Designing a Minibinder Against a Bacillales Globin

The binder covers a surface of this Bacillales globin where a stretch near the N-terminus meets the end of a central helix and the start of a later one. Prolines, phenylalanines and aliphatic side chains make up much of the site, with polar and charged residues around them. All structures and outcomes described here are computed predictions, and none has been tested experimentally.

Target sequence: MLQPFAPDQTPYELIGGAETVQRLVNAFYKRVGQHPDLKPIFPEDLTPVARRQYKFLTQFFGGPPLYSQEYGPPMLRARHMPFPITPKRARAWLSCMSEALEEAGIEEPIRGFLFERLTMTAHHMINTPDDEEAAPRKSIDPGRE

Starting binder sequence: ERIPSFEEIAEKNPNLVLLFRLAAFFFKQSGLKSDEAIEKFAKSIKEFAKKFTKDEELLNSFYEFLLSYFRSRQ

Structure prediction before any mutation:
């Protein structure tokens, strides 16, 4: 008997849930802390941003709504970001994420598929062209009082 | 042209089942509504599926299946 296919398994479940997301976040921030285009715009203590990213990725992959429970609806624009999001920074972020996905043990085809979805998210976050990145970042962000 | 059943697609390439599951999840999460956005999304999934098959007829069938599915979820 042919029945309609109804997807009931989330990417979160497919990759191994909380343990895999934690490995992914750990691998990602190891690289961010050493990346010349990212290190200068991240805090010296990466623990709070890593905790927030864990909640975001958990929810993004279809796990528990940890991000929304604490921060409200996700804002895909860089409204809450302390720094401009340029194409160069988005590429650096994606480079770190690509390697982190592999280190976390997420296998193909899921790894490549999730990377493409994260790529779209990172591109939606771009709010500054690269030529404005050459100007010094101001100590006071107008969107952060 | 006839849109193949999902069972026909799955028999030819089981990886397309997994891709459909992933695509359906992200489509539901996206809230995409316009026909243009749905076509763009389905096309991006077809482009990714090229990693699993060079069968252009199967790829086109998969694309048409995705379009039909996503349009029905409006």
């Amino acid at each position: 008997m042919l029945q309609p296919f109804a997807p009931d398994q989330t990417p979160y479940e497919l990759i191994g849930g909380a343990e895999t997301v934690q490995r992914l976040v750990n691998a990602f921030y190891k690289r961010v802390g050493q990346h010349p285009d990212l290190k200068p715009i991240f805090p010296e203590d990466l623990t709070p941003v890593a905790r927030r990213q864990y909640k975001f990725l958990t929810q993004f992959f279809g796990g528990p709504p940890l991000y929304s429970q604490e921060y409200g609806p996700p804002m895909l624009r860089a409204r809450h970001m302390p720094f401009p999001i340029t194409p160069k920074r988005a590429r650096a972020w994606l480079s770190c994420m690509s390697e982190a996905l592999e280190e976390a043990g997420i296998e193909e085809p899921i790894r490549g598929f999730l990377f493409e979805r994260l790529t779209m998210t990172a591109h939606h976050m771009i709010n500054t062209p690269d030529d404005e990145e050459a100007a010094p970042r101001k100590s006071i962000d107008p969107g952060r009082e | 042209e006839r849109i193949p059943s999902f069972e026909e697609i799955a028999e030819k390439n089981p990886n397309l089942v997994l891709l459909f599951r992933l695509a359906a999840f992200f489509f539901k999460q996206s809230g995409l509504k316009s026909d243009e956005a749905i076509e763009k999304f389905a096309k991006s999934i077809k482009e990714f599926a090229k990693k699993f098959t060079k069968d252009e007829e199967l790829l086109n069938s998969f694309y048409e299946f995705l379009l039909s599915y996503f349009r029905s979820r409006q």

The binder has 74 residues and four helices. Helix 2 lies across the site, helix 3 meets the target between P109 and E116, and helix 1 touches target F5. Each design is compared with the template, the best sequence up to that point, and its mutations are carried forward only if it becomes the new template. All mutations are in the binder.

1. F48→P is predicted to impair binding. In helix 3, the phenylalanine spans target P109, G112, F113 and E116, whereas proline reaches only F113. Proline also lacks the amide hydrogen needed for regular helical bonding, so both lost coverage and backbone strain may contribute. A new hydrogen bond from binder S44 to target R117 does not make up the difference.

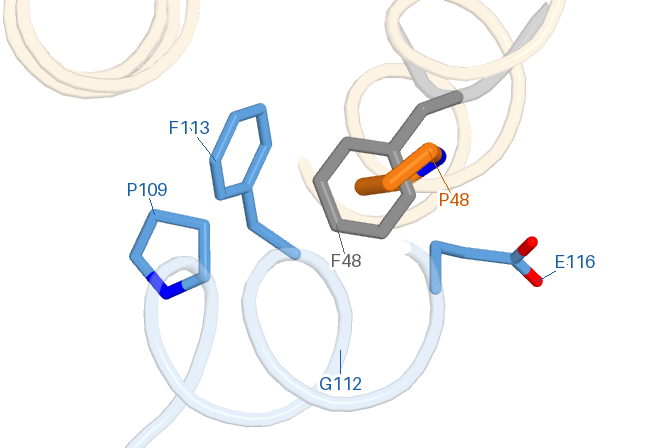
F48→P beside target P109, G112, F113 and E116, with the old side chain in gray, the new one in orange and the target residues in blue. In every panel, a dashed line is a polar contact in that particular model; only those that persist from model to model count as bonds in the text.

2. F48→L is expected to reduce affinity. Leucine suits a helix and retains target G112, F113 and E116, but loses P109. Backbone strain therefore seems unlikely to be the whole explanation at this position. Both replacements give up the broad ring that extends over the target's glycine to its proline.

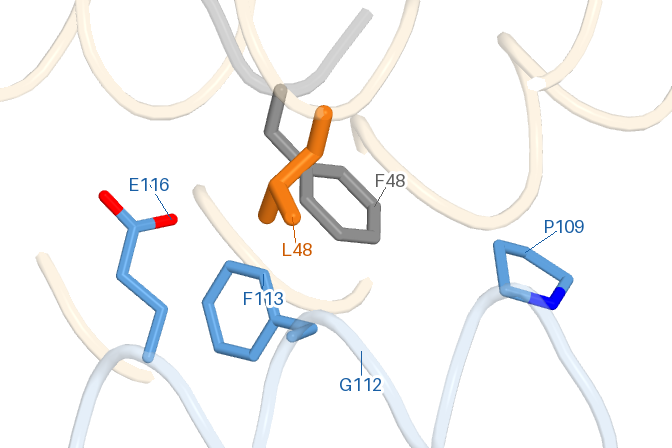
F48→L with target P109, G112, F113 and E116.

3. Y69→A leaves predicted binding essentially unchanged. The tyrosine in helix 4 only grazes target P7, and the alanine makes a similarly marginal contact with target F5. A large ring at the fringe of the interface appears to contribute little.

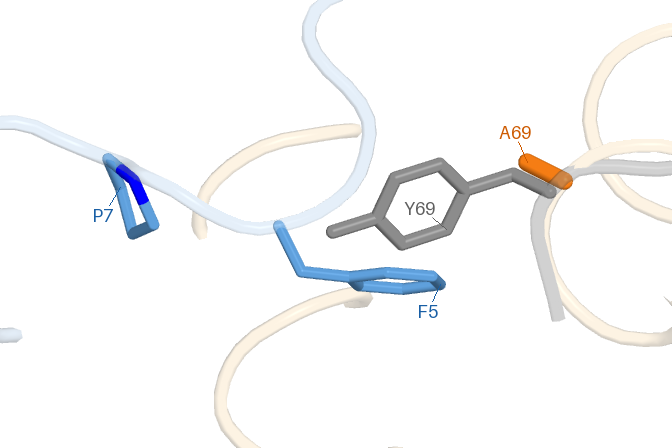
Y69→A near target F5 and P7.

4. With F26→V, the binder is predicted to bind much more weakly. The helix 2 phenylalanine sits among target P11, F60, F113, L114 and R117, bridging all three segments of the site. With valine, the binder can no longer be placed reliably on the target. The short, branched side chain probably leaves this largely hydrophobic pocket unfilled.

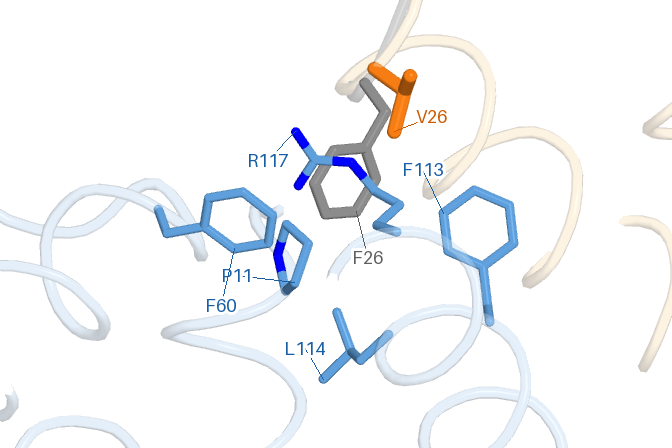
F26→V among target P11, F60, F113, L114 and R117.

5. F25→A is expected to reduce affinity sharply. This neighbouring ring in helix 2 lies against target T10, P11, F61 and G62, of which alanine keeps only P11. A methyl group seems too short to reach the end of the target's central helix, and a new contact between binder L19 and target F113 does not compensate.

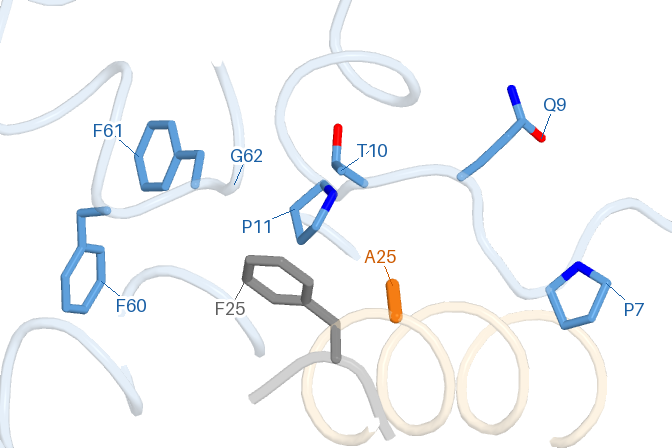
F25→A with nearby target residues including T10, P11, F61 and G62.

6. E7→D + L22→I has no appreciable effect on predicted affinity. In helix 1, the shorter acid loses a faint contact with target L2. In helix 2, isoleucine retains leucine's contacts with target P11 and F113 but not with I110. The result suggests some tolerance for the shape of the aliphatic side chain at position 22.

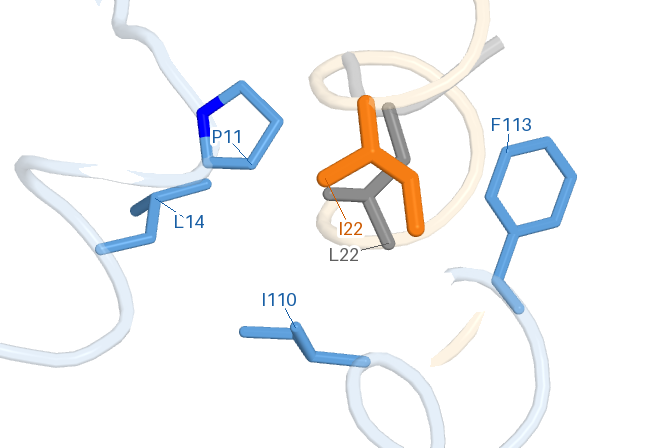
L22→I with target P11, L14, I110 and F113.

7. F26→W is predicted to bind about as well as the template. Tryptophan meets the same target residues as phenylalanine: P11, F60, F113, L114 and R117. Taken with design 4, this implies that the pocket needs a large hydrophobic side chain, although extra ring area brings no further benefit. The template keeps phenylalanine.

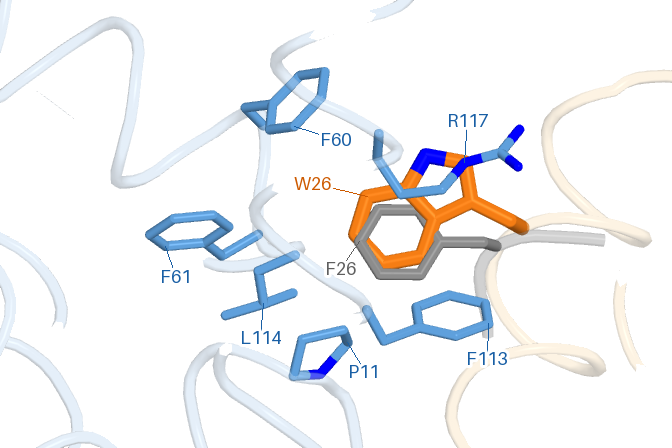
F26→W among target P11, F60, F61, F113, L114 and R117.

8. L19→W is predicted to weaken binding. The helix 2 leucine touches target P109, and tryptophan extends this to I110 and F113. Elsewhere, binder F6 and Q29 gain contacts with target Q3 and F60, while binder L18 loses P109. The bulky ring may disturb the seating of helix 2, but the contacts alone do not explain the result.

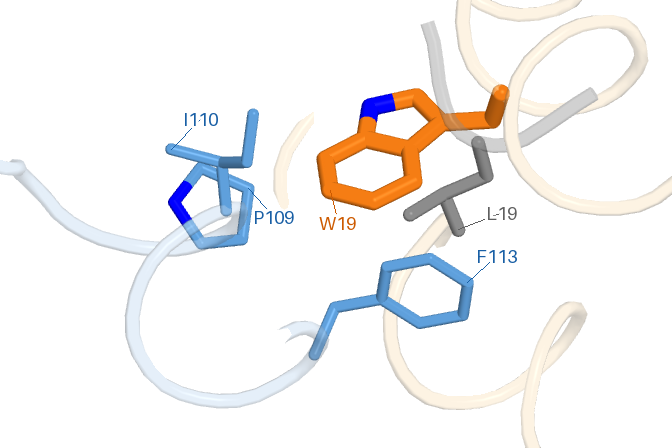
L19→W against target P109, I110 and F113.

9. For F6→L + A23→I, affinity is expected to fall. Leucine in helix 1 still touches target F5, though without an aromatic ring. Isoleucine in helix 2 rests on target F113, which alanine only brushes. Binder L19 also gains F113, while binder I45 loses it. Crowding around F113 and poorer contact with F5 are both plausible causes, and the paired mutations cannot be separated.

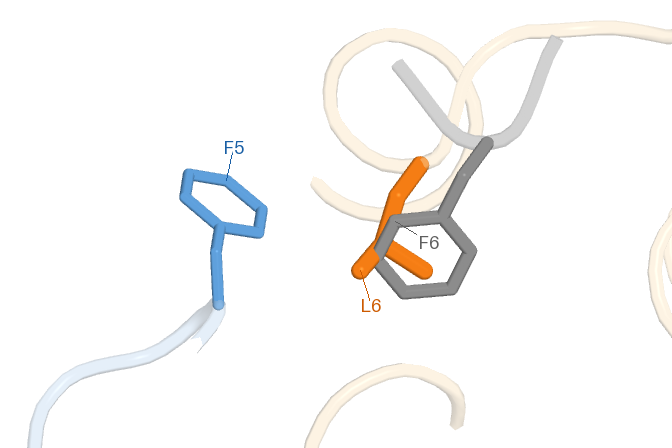
F6→L beside target F5.

10. N15→K is expected to enhance affinity, and this design becomes the template. The asparagine, early in helix 2, has no persistent contact with the target, whereas lysine lies against target P109. Its methylene chain can cover a proline ring while leaving the charged tip in solvent, which may account for the gain.

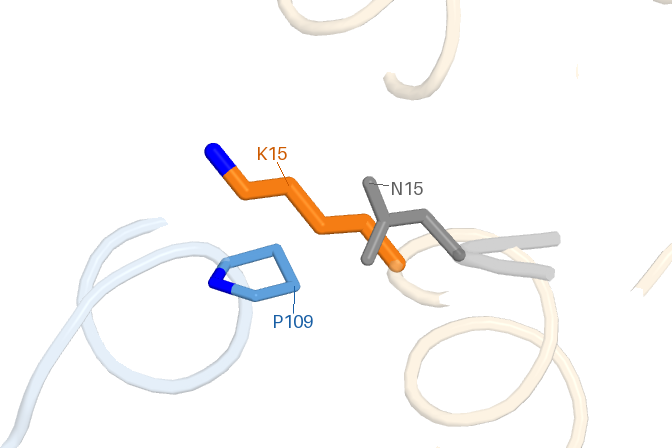
N15→K beside target P109.

11. L19→F + F41→I is predicted to impair binding. Phenylalanine at 19 touches target P109, as leucine does, while isoleucine in helix 3 gives up a slight contact with target R117. Binder K15 loses P109, although binder Q29 and S44 gain hydrogen bonds to the target's F60 backbone and R117, respectively. As in design 8, a ring at 19 coincides with a neighbour leaving P109, but the mutation at 41 may share responsibility.

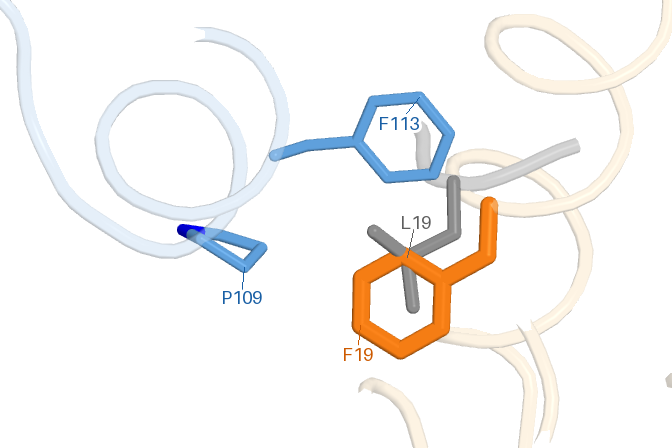
L19→F near target P109 and F113.

12. R73→Q makes no real difference to predicted binding. Neither side chain, at the end of helix 4, forms a lasting contact with the target, so this positive charge appears dispensable.

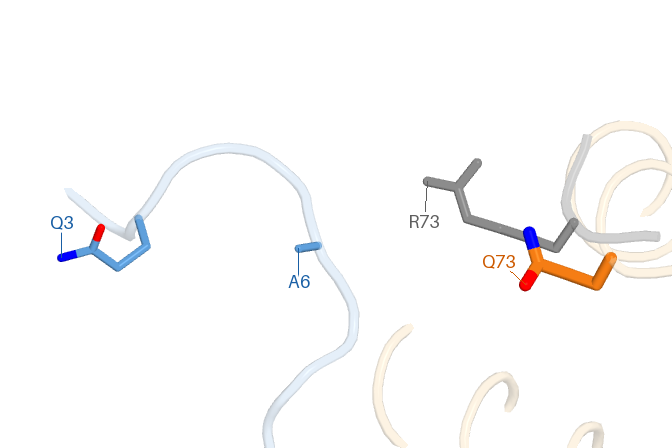
R73→Q with target Q3 and A6.

13. R21→K is predicted to improve binding and is carried forward in the new template. In the preceding template, this helix 2 arginine hydrogen-bonds to target Q9. Lysine preserves that bond and adds nonpolar contacts with target P7 and L14, while binder F6 settles against target F5. The slimmer side chain may fit the target's N-terminal stretch better than a broad guanidinium group does, with no change in charge.

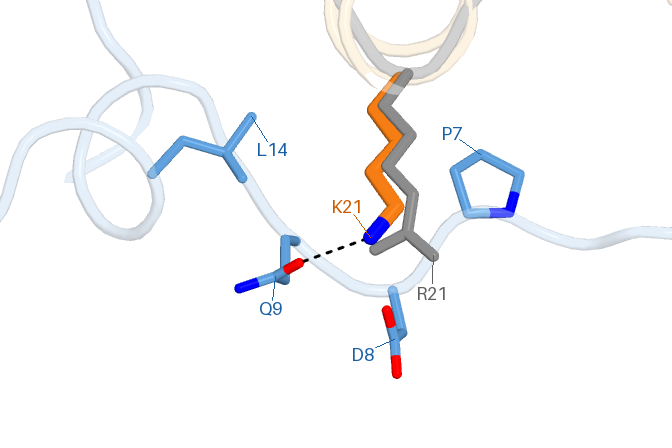
R21→K with target P7, D8, Q9 and L14.

14. With P4→L + K15→N, expected affinity stays about level. Neither residue at position 4, in the loop before helix 1, engages the target steadily. The restored asparagine at 15 now touches target P109, as lysine does. This qualifies design 10, since lysine may matter less once K21 is present, although the accompanying mutation leaves that uncertain. The template retains P4 and K15.

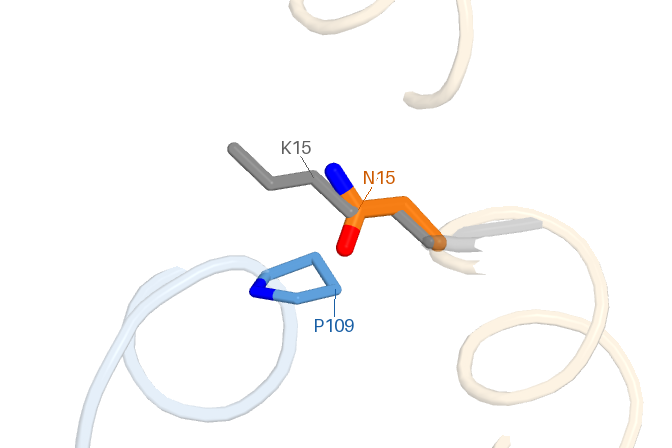
K15→N beside target P109.

15. E57→Q is predicted to be neutral for binding. This helix 4 position lies away from the target, and neither the acid nor the amide makes a stable contact with it.

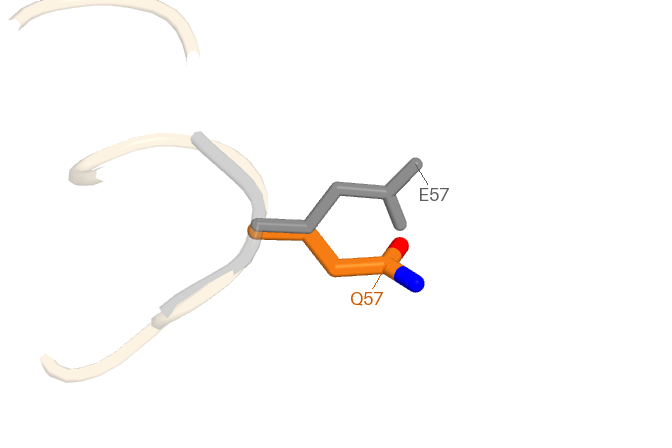
E57→Q, with no target residue close enough to be drawn.

16. F41→R + Y69→K is predicted to impair binding severely. In helix 3, arginine replaces a ring that skims target R117, bringing two positive charges close together. In helix 4, lysine loses the contact that tyrosine makes with target P7 in this template. Binder F20 and K21 also lose P7, and binder I45 loses target F113 as L19 gains it. Because alanine is tolerated at 69 in design 3, repulsion at 41 is the likelier cause, but neither mutation is tested alone.

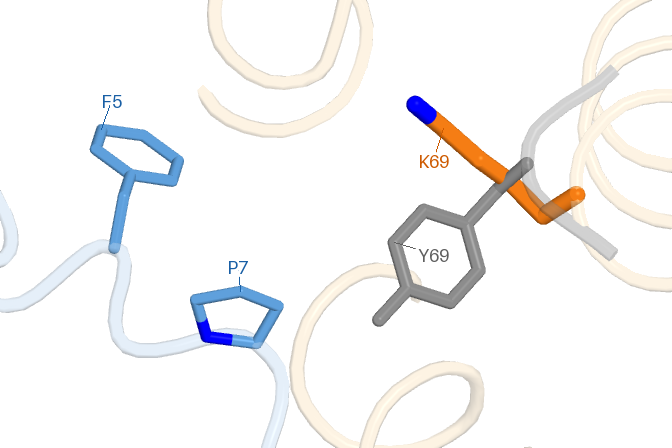
Y69→K near target F5 and P7.

17. L19→I + F25→H is predicted to bind more tightly and becomes the template. Isoleucine keeps target P109 and adds F113 without the bulk of a ring. Histidine loses target T10 but retains P11 and F61, and it forms hydrogen bonds to the backbone of target F60 and G62. A polar ring plausibly suits this helix end, where backbone groups are available for bonding. Binder Q29 also bonds to the F60 backbone, binder A23 and F48 gain target F113 and P109, respectively, and binder L22 loses target L14. The improvement can be credited only to the pair.

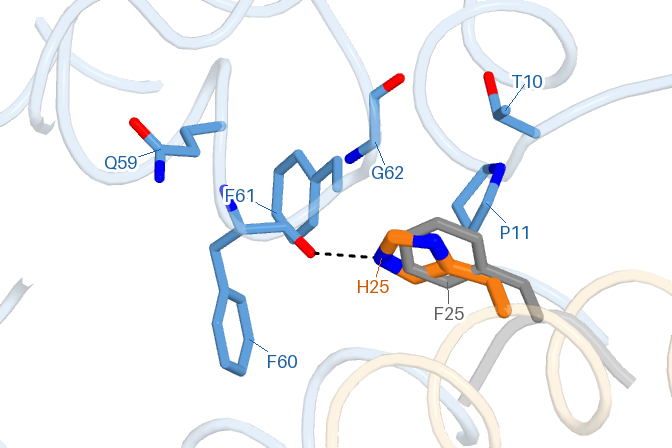
F25→H with target T10, P11, Q59, F60, F61 and G62.

Design 17 is the best overall. It carries N15→K + L19→I + R21→K + F25→H, all in helix 2, and is predicted to bind far more tightly than the starting sequence. Its confidently modelled interface also includes salt bridges from binder K21 to target D8 and from binder K51 to target E116.

Final binder sequence: ERIPSFEEIAEKNPKLVLIFKLAAHFFKQSGLKSDEAIEKFAKSIKEFAKKFTKDEELLNSFYEFLLSYFRSRQ

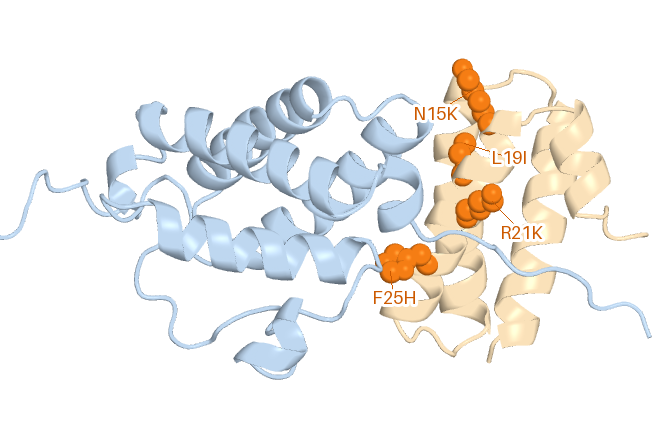
The final complex, with the target in pale blue, the binder in pale orange and the side chains that differ from the start as orange spheres.

The predictions favor an interface carried by rings at binder positions 25, 26 and 48. Position 26 needs a large aromatic, phenylalanine or tryptophan, in the pocket lined by target F60, F113 and L114. Position 48 does best with phenylalanine lying over target P109 to E116. Position 25 needs to reach target F61 and G62, and histidine, paired with isoleucine at 19, adds backbone hydrogen bonds there. Around this core, the models favor medium aliphatic side chains at 19 and 22, lysine at 21 beside target P7 to Q9 and, less certainly, lysine at 15 against target P109. The substitutions tried at 57 and 73, away from the interface, offer no predicted benefit. The changes to avoid are smaller side chains at 26 or 48, alanine at 25, bulky aromatics at 19 and, probably, a positive charge at 41 next to target R117.